The binder in this tutorial covers a broad, mostly β-strand face of a MORN repeat variant from Streptomonospora. On this face, valines and aromatic rings lie among glutamates and arginines, with a few helix and loop residues completing the site.

Target sequence: MGMRVTDADVEQDDDGTVLYRGAPYTGEVVEVAPGGTVVALVTYHRGREHGPWCEWYPDGTPRVEGRVEFGRGAVGTWRTWHANGRLAEEHEFDDLGRRRAERRWDSEGTPTAERVYPDPA

Starting nanobody (VHH): EVQLVESGGGLVQPGRSLTLSCAASGSDYFAVLVGWYRQAPGKQRELVAAIKFRLKNYADSVKGRFTISRDNAKNSIYLQMNSLRPEDTALYYCARLIYDGPPLAYWGQGTQVTVSS

Predicted complex (target, then binder):
Amino acid sequence: MGMRVTDADVEQDDDGTVLYRGAPYTGEVVEVAPGGTVVALVTYHRGREHGPWCEWYPDGTPRVEGRVEFGRGAVGTWRTWHANGRLAEEHEFDDLGRRRAERRWDSEGTPTAERVYPDPA
Amino acid sequence: EVQLVESGGGLVQPGRSLTLSCAASGSDYFAVLVGWYRQAPGKQRELVAAIKFRLKNYADSVKGRFTISRDNAKNSIYLQMNSLRPEDTALYYCARLIYDGPPLAYWGQGTQVTVSS
């Protein structure tokens, strides 16, 4: 279990480094909605986003799930959900953070978009 | 289905101010990363300002003049634009962002800001 603080506990320097008590932060930062529900969790290593990125609706239903690697951005599969719990989007990134595919569904589960990106040369 | 509605644009003289608003409707909720982009004719959309949690970030061209804010009770974000210049002329969009790069989800229709004498 890593360290966890709220978004009120951190600041950011001019380079975008997230600080806790003046030092680059390693751990989780959360946002808590009124009523106590965690609605966001972003993971940091030495003040940079690195690791899980999660968001929830205020009722606790998942909204966003993905992973960040510092220097590369979003990696792997990112998913979003409609408030009713159905999948809304999938975004595929390779291990260098390059977008590879995206898929979208409406709130009834009907596919509405798909795009596959060609391999970089 | 996310619906983002931008408002508050208009025609103003250089040096004046405008406040843009963006409201999310339906069951959506602004959370970690929200922001404003703008697009001038013939140019790419560019990030203007973003809020990540309570941390604010601005494009160099607007630092000190623009202020982004968020009101979670109204499910809204705002962009206060002071000391407007002709180069701020653009269609302004709010967005829910998933990471610092281009948004993964939804754009509104935008609100036009025109700065001219």
């Amino acid at each position: 279990m890593g360290m966890r603080v709220t978004d009120a506990d951190v600041e950011q320097d001019d380079d975008g480094t997230v600080l806790y008590r003046g030092a680059p932060y390693t751990g989780e930062v959360v946002e808590v909605a009124p009523g106590g529900t965690v609605v966001a969790l972003v993971t940091y290593h030495r003040g940079r986003e690195h690791g899980p990125w999660c968001e929830w609706y205020p009722d606790g239903t998942p909204r966003v799930e993905g992973r960040v690697e510092f220097g590369r951005g979003a990696v792997g599969t990112w998913r979003t959900w409609h408030a009713n719990g159905r999948l809304a989007e999938e975004h595929e990134f390779d291990d260098l953070g390059r977008r590879r595919a995206e898929r979208r569904w409406d709130s009834e589960g009907t596919p509405t978009a798909e795009r596959v990106y060609p391999d970089p040369a | 289905e996310v619906q983002l509605v931008e408002s508050g644009g208009g025609l103003v003289q250089p040096g004046r101010s405008l406040t843009l608003s963006c409201a999310a409707s339906g069951s959506d909720y602004f959370a970690v990363l929200v922001g404003w982009y703008r697009q001038a004719p013939g140019k790419q959309r560019e990030l203007v300002a973003a809020i990540k949690f309570r941390l604010k970030n601005y494009a160099d061209s607007v630092k000190g003049r623009f202020t982004i804010s968020r009101d979670n009770a109204k499910n809204s974000i705002y962009l206060q634009m002071n000391s407007l210049r002709p180069e701020d002329t653009a269609l302004y969009y709010c967005a829910r962002l998933i990471y610092d790069g281009p948004p993964l989800a939804y754009w509104g229709q935008g609100t036009q800001v025109t700065v001219s004498s």

All structures and outcomes here come from prediction, not measurement. Residues are numbered sequentially along each chain, without an antibody scheme. Each trial alters the incumbent, the best design so far.

## Trial 1

Problem: What does R54->Y do in CDR2?

Solution: It underperforms in silico. Arginine rests against target D7 and A8, whereas tyrosine keeps only D7. A positive side chain probably suits this acidic spot better, and R54 stays.

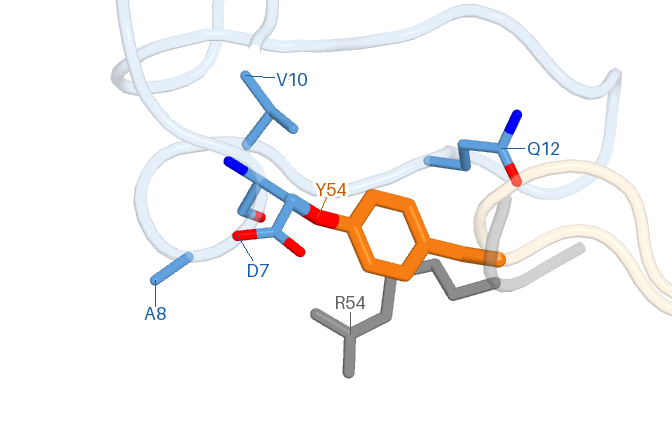
R54->Y near target D7 and A8, with the old binder overlaid on the new pose, the old side chain gray, the new one orange and target residues blue. Here and below, any dashes link polar atoms that lie close in one sampled model; the text counts only contacts that most of the models share.

## Trial 2

Problem: How does K52->M, which removes a CDR2 charge, fare?

Solution: The calculation favors it, and it joins the incumbent. Lysine forms a salt bridge with target E49; methionine gives that up but lies against both E49 and W53. Covering the tryptophan may be worth more than the charge pair.

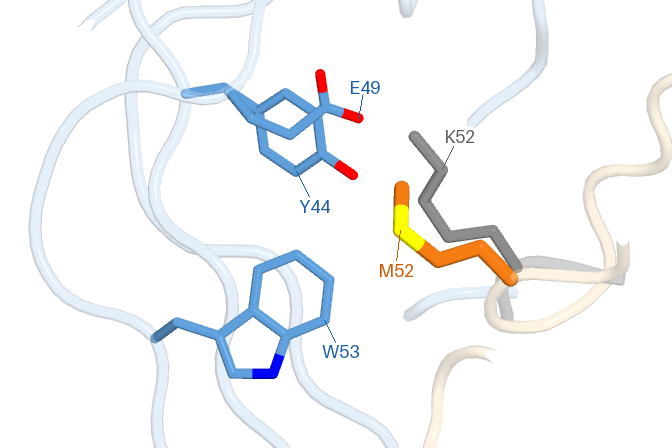
K52->M beside target Y44, E49 and W53.

## Trial 3

Problem: What follows from R96->Y at the base of CDR3?

Solution: The modelled interaction is about the same, so the incumbent stands. Arginine only grazes target V64 and E89, and tyrosine only grazes R63, suggesting a peripheral position.

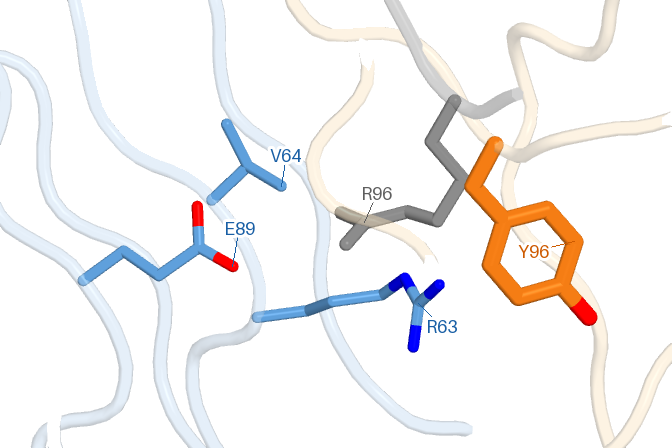
R96->Y with target R63, V64 and E89.

## Trial 4

Problem: Does trimming a CDR1 side chain with V32->A matter?

Solution: The calculation shows no real preference, and valine stays. It touches target A40, W53 and E55, while alanine merely brushes E55 and R63. A new contact between binder A31 and target V39 may compensate.

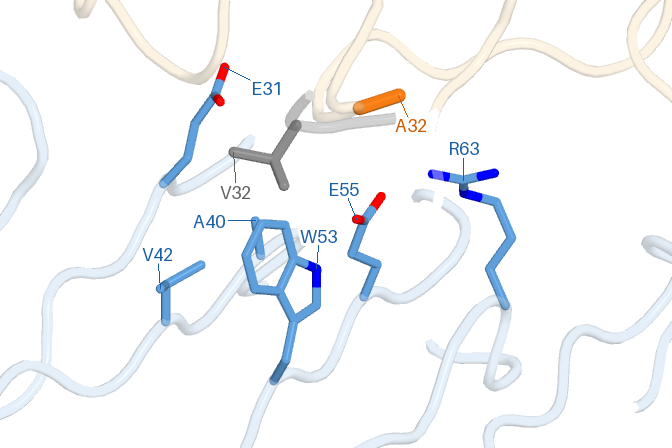
V32->A among target A40, W53, E55 and R63.

## Trial 5

Problem: How does CDR3 respond to I98->M/D100->E/L104->P?

Solution: The variant performs on a par with the incumbent in silico and is not kept. Methionine retains isoleucine's contacts with target W78, H91 and F93. Glutamate settles against target G73 and adds a backbone hydrogen bond to R99, while proline loses leucine's contact with H91. Gains and losses may cancel.

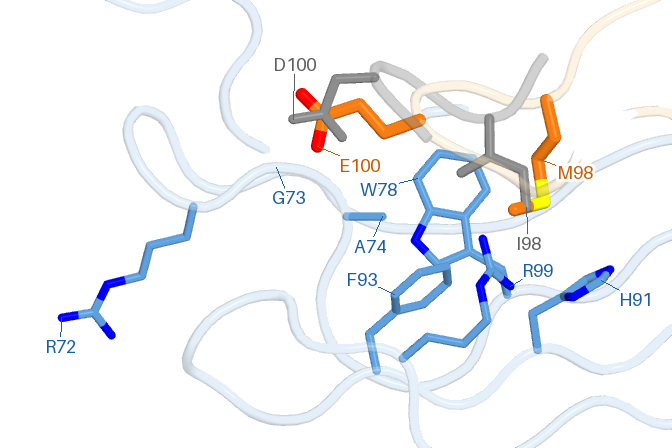
I98->M and D100->E near target G73, W78, H91, F93 and R99.

## Trial 6

Problem: What happens with F30->Q/A31->N/L55->Y, spanning CDR1 and CDR2?

Solution: The modelled interaction gets much weaker. Leucine sits against target E11, Q12 and V18, but tyrosine only skims that area. Glutamine gains a backbone hydrogen bond to target R63 and asparagine makes little contact, while neighboring binder V32 loses target A40, W53 and its bond to E55. No single change can be blamed.

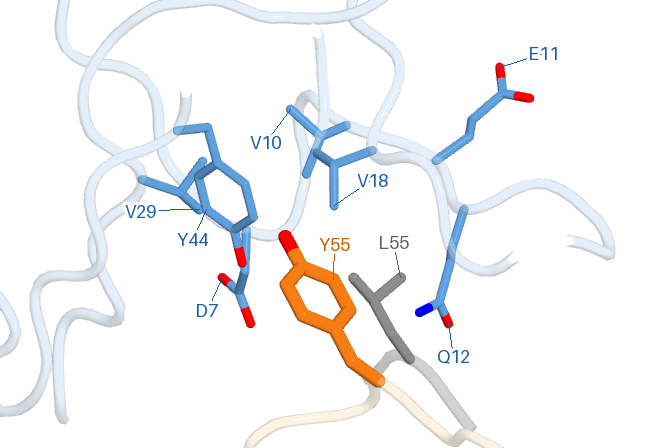
L55->Y beside target E11, Q12, V18 and Y44.

## Trial 7

Problem: What about L55->F on its own?

Solution: It outperforms the incumbent in silico and is carried forward. Phenylalanine keeps target E11, Q12 and V18 and adds V10, while binder M52 gains target V42. The larger nonpolar ring seems to fill this patch more fully. The earlier tyrosine came with other changes, so the effect of its hydroxyl remains uncertain.

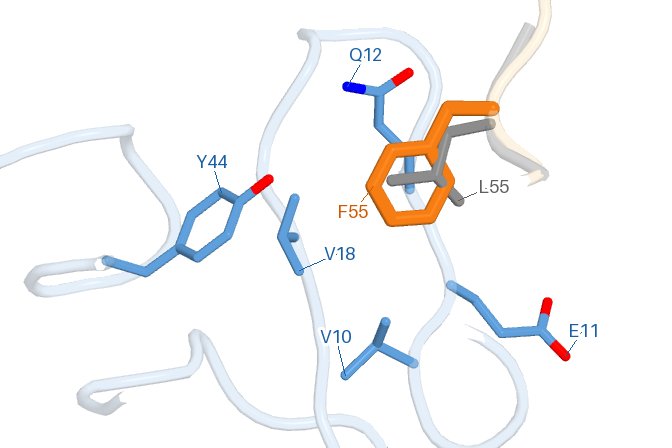
L55->F with target V10, E11, Q12 and V18.

## Trial 8

Problem: Where does D28->P/R54->P/Y99->A, one change per CDR, lead?

Solution: It is strongly disfavored by the calculation. Tyrosine spans target E49, W53, V68, G73, A74 and W78; alanine retains only the last two. Binder P54 lacks arginine's salt bridge to target D7, and binder P28 scarcely reaches target Y57. The pose also shifts, so the causes are hard to separate.

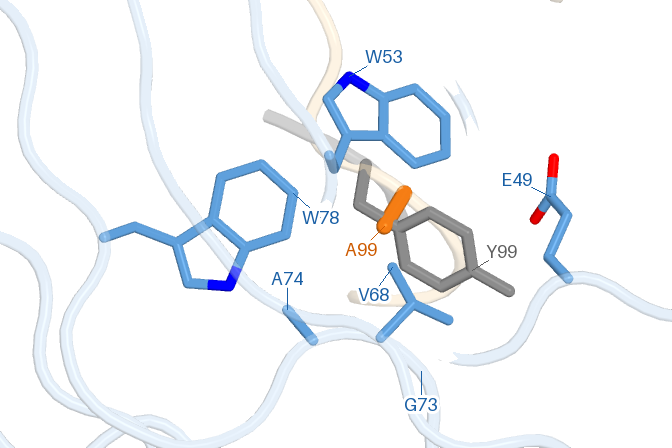
Y99->A among target E49, W53, V68, G73, A74 and W78.

## Trial 9

Problem: What is the effect of R96->Y/G101->L/P103->D in CDR3?

Solution: The modelled interaction gets stronger, and all three changes enter the incumbent. Where glycine hardly met the target, leucine lies against A74, W78 and F93. Aspartate replaces an unengaged proline and forms a salt bridge with target R99, although the target's like-charged E102 is close. Tyrosine makes no steady contact and had little effect alone, so the other two probably supply the gain.

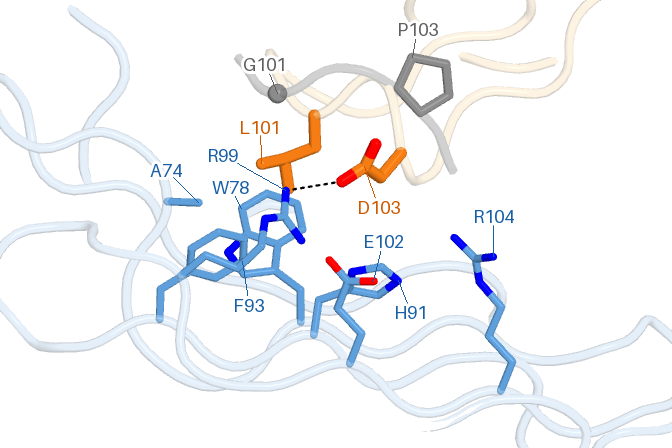
G101->L and P103->D near target A74, W78, F93, R99 and E102.

## Trial 10

Problem: How does swapping an acid for a hydrocarbon, D28->I, play out in CDR1?

Solution: The calculation disfavors it. Aspartate only brushes target P58, whereas isoleucine leans on R63. Binder Y29 meanwhile leaves target Y57 and R63 for A33, P34 and V39, a rearrangement that may explain the cost.

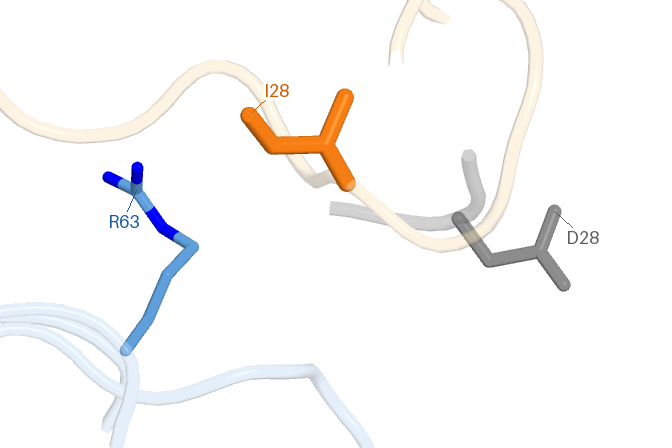
D28->I next to target R63.

## Trial 11

Problem: What comes of L33->V/F53->H/L104->I?

Solution: This set underperforms in silico. Histidine keeps most of phenylalanine's partners and hydrogen-bonds to target E31 and Y44, but loses V30. Valine sits closer to target W53, while isoleucine keeps target H91 and drops E89. The new bonds may not repay burying a polar ring, though no change is isolated here.

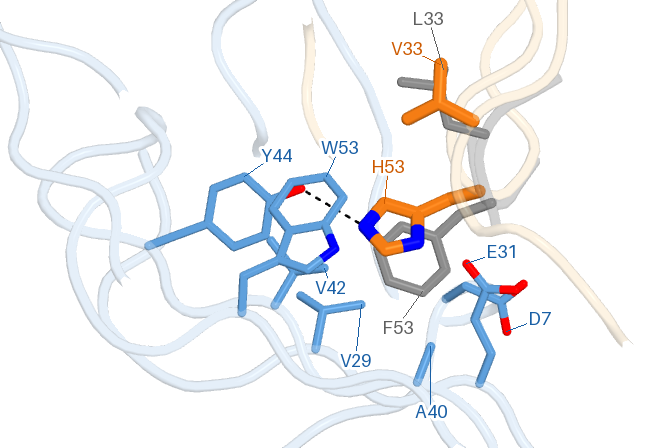
F53->H and L33->V with target D7, V29, E31, V42, Y44 and W53.

## Trial 12

Problem: What if V32->R brings a positive charge into CDR1?

Solution: The modelled interaction weakens. Arginine forms a salt bridge with target E31 and keeps A40 and E55, but lacks valine's contact with W53. Binder Y29, M52 and N57 also lose contacts, suggesting that its bulk disturbs the surrounding fit.

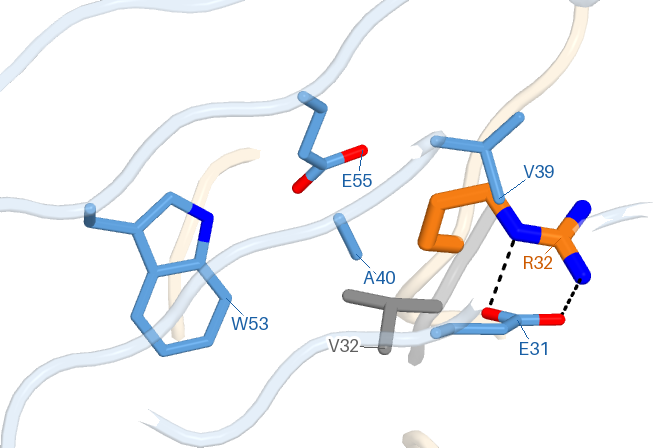
V32->R among target E31, V39, A40, W53 and E55.

## Trial 13

Problem: How does Y29->N/I98->G/D103->T compare with the incumbent?

Solution: It underperforms by a wide margin in silico. Asparagine loses tyrosine's contacts with target Y57 and R63, and glycine loses isoleucine's with target V64 and W78. Threonine trades the salt bridge to target R99 for a backbone hydrogen bond. Binder Y99 also slips from several partners, so the cost may be shared.

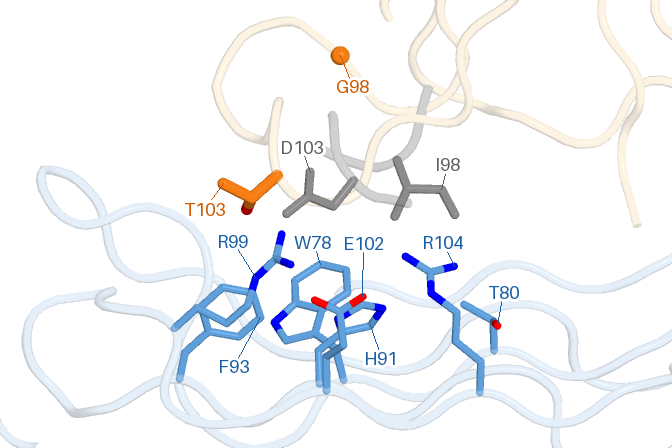
D103->T and I98->G near target W78, R99 and E102.

## Trial 14

Problem: What does A31->K do in CDR1?

Solution: The calculation heavily disfavors it. Alanine lightly touches target E55 and R63, whereas lysine puts a positive charge near that arginine. Repulsion is a plausible cause, and binder V32 also loses its backbone hydrogen bond to target E55.

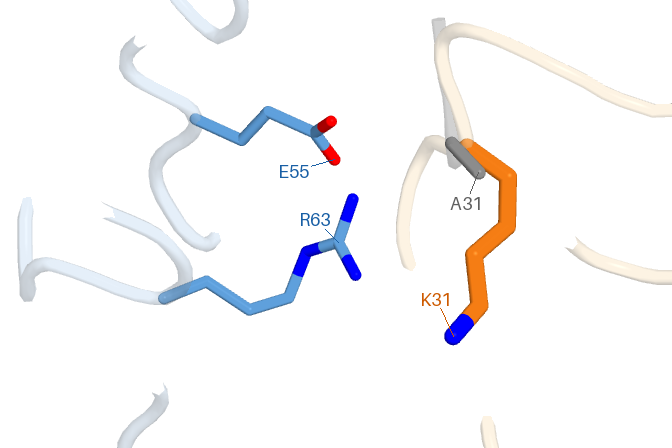
A31->K beside target E55 and R63.

## Trial 15

Problem: How does a branched side chain, M52->I, behave in CDR2?

Solution: The modelled interaction holds roughly steady, and methionine stays. Isoleucine loses target V42 but keeps W53, which binder L33 now also contacts. Either nonpolar residue appears able to cover the tryptophan.

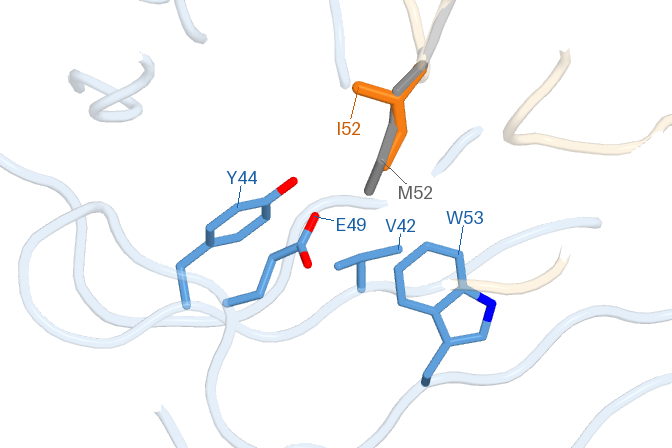
M52->I with target V42, Y44, E49 and W53.

## Trial 16

Problem: What results from F53->V, one position along?

Solution: The modelled interaction becomes far weaker. Phenylalanine reaches target D7, V29, V30, E31 and V42, while valine keeps only D7. Being nonpolar is apparently insufficient without the ring's reach.

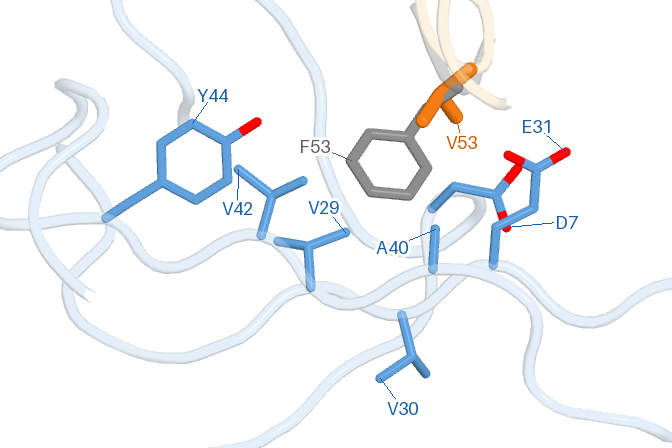
F53->V among target D7, V29, V30, E31 and V42.

## What the predictions favor

The best design is the incumbent from trial 9, carrying K52->M/L55->F/R96->Y/G101->L/P103->D. It far outperforms the start in silico, and its interface is predicted with confidence.

Final sequence: EVQLVESGGGLVQPGRSLTLSCAASGSDYFAVLVGWYRQAPGKQRELVAAIMFRFKNYADSVKGRFTISRDNAKNSIYLQMNSLRPEDTALYYCAYLIYDLPDLAYWGQGTQVTVSS

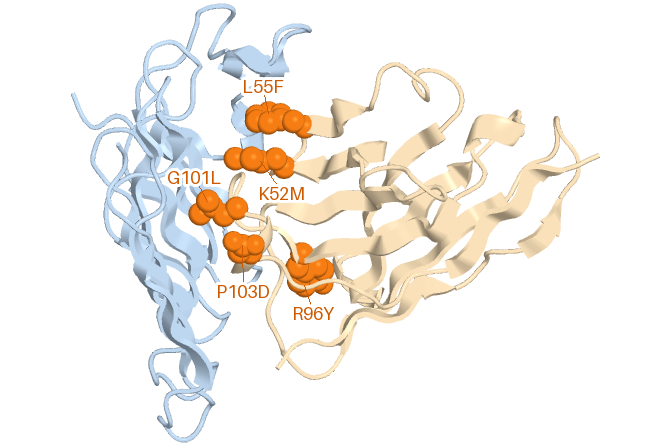
The whole final complex, with the target pale blue, the binder pale orange and side chains that differ from the start as orange spheres.

In the binder's CDR2, the predictions favor a nonpolar residue at 52, methionine or isoleucine, over target W53. They also favor phenylalanines at 53 and 55 against the valine-rich strands, and arginine at 54 beside target D7.

In CDR3, the favored design surrounds target W78 with binder I98, Y99 and L101, and pairs binder D103 with target R99. This evidence comes from combined changes, so individual roles are less certain. In CDR1, small side chains suit binder positions 31 and 32, while binder Y29 rests on target Y57 and R63.

The calculations argue against lysine at binder position 31 near target R63, arginine at binder 32, isoleucine at 28 and shrinking the ring at 53. Overall, they favor well-fitted nonpolar cover of this face, and an added salt bridge or hydrogen bond need not help when existing packing is lost.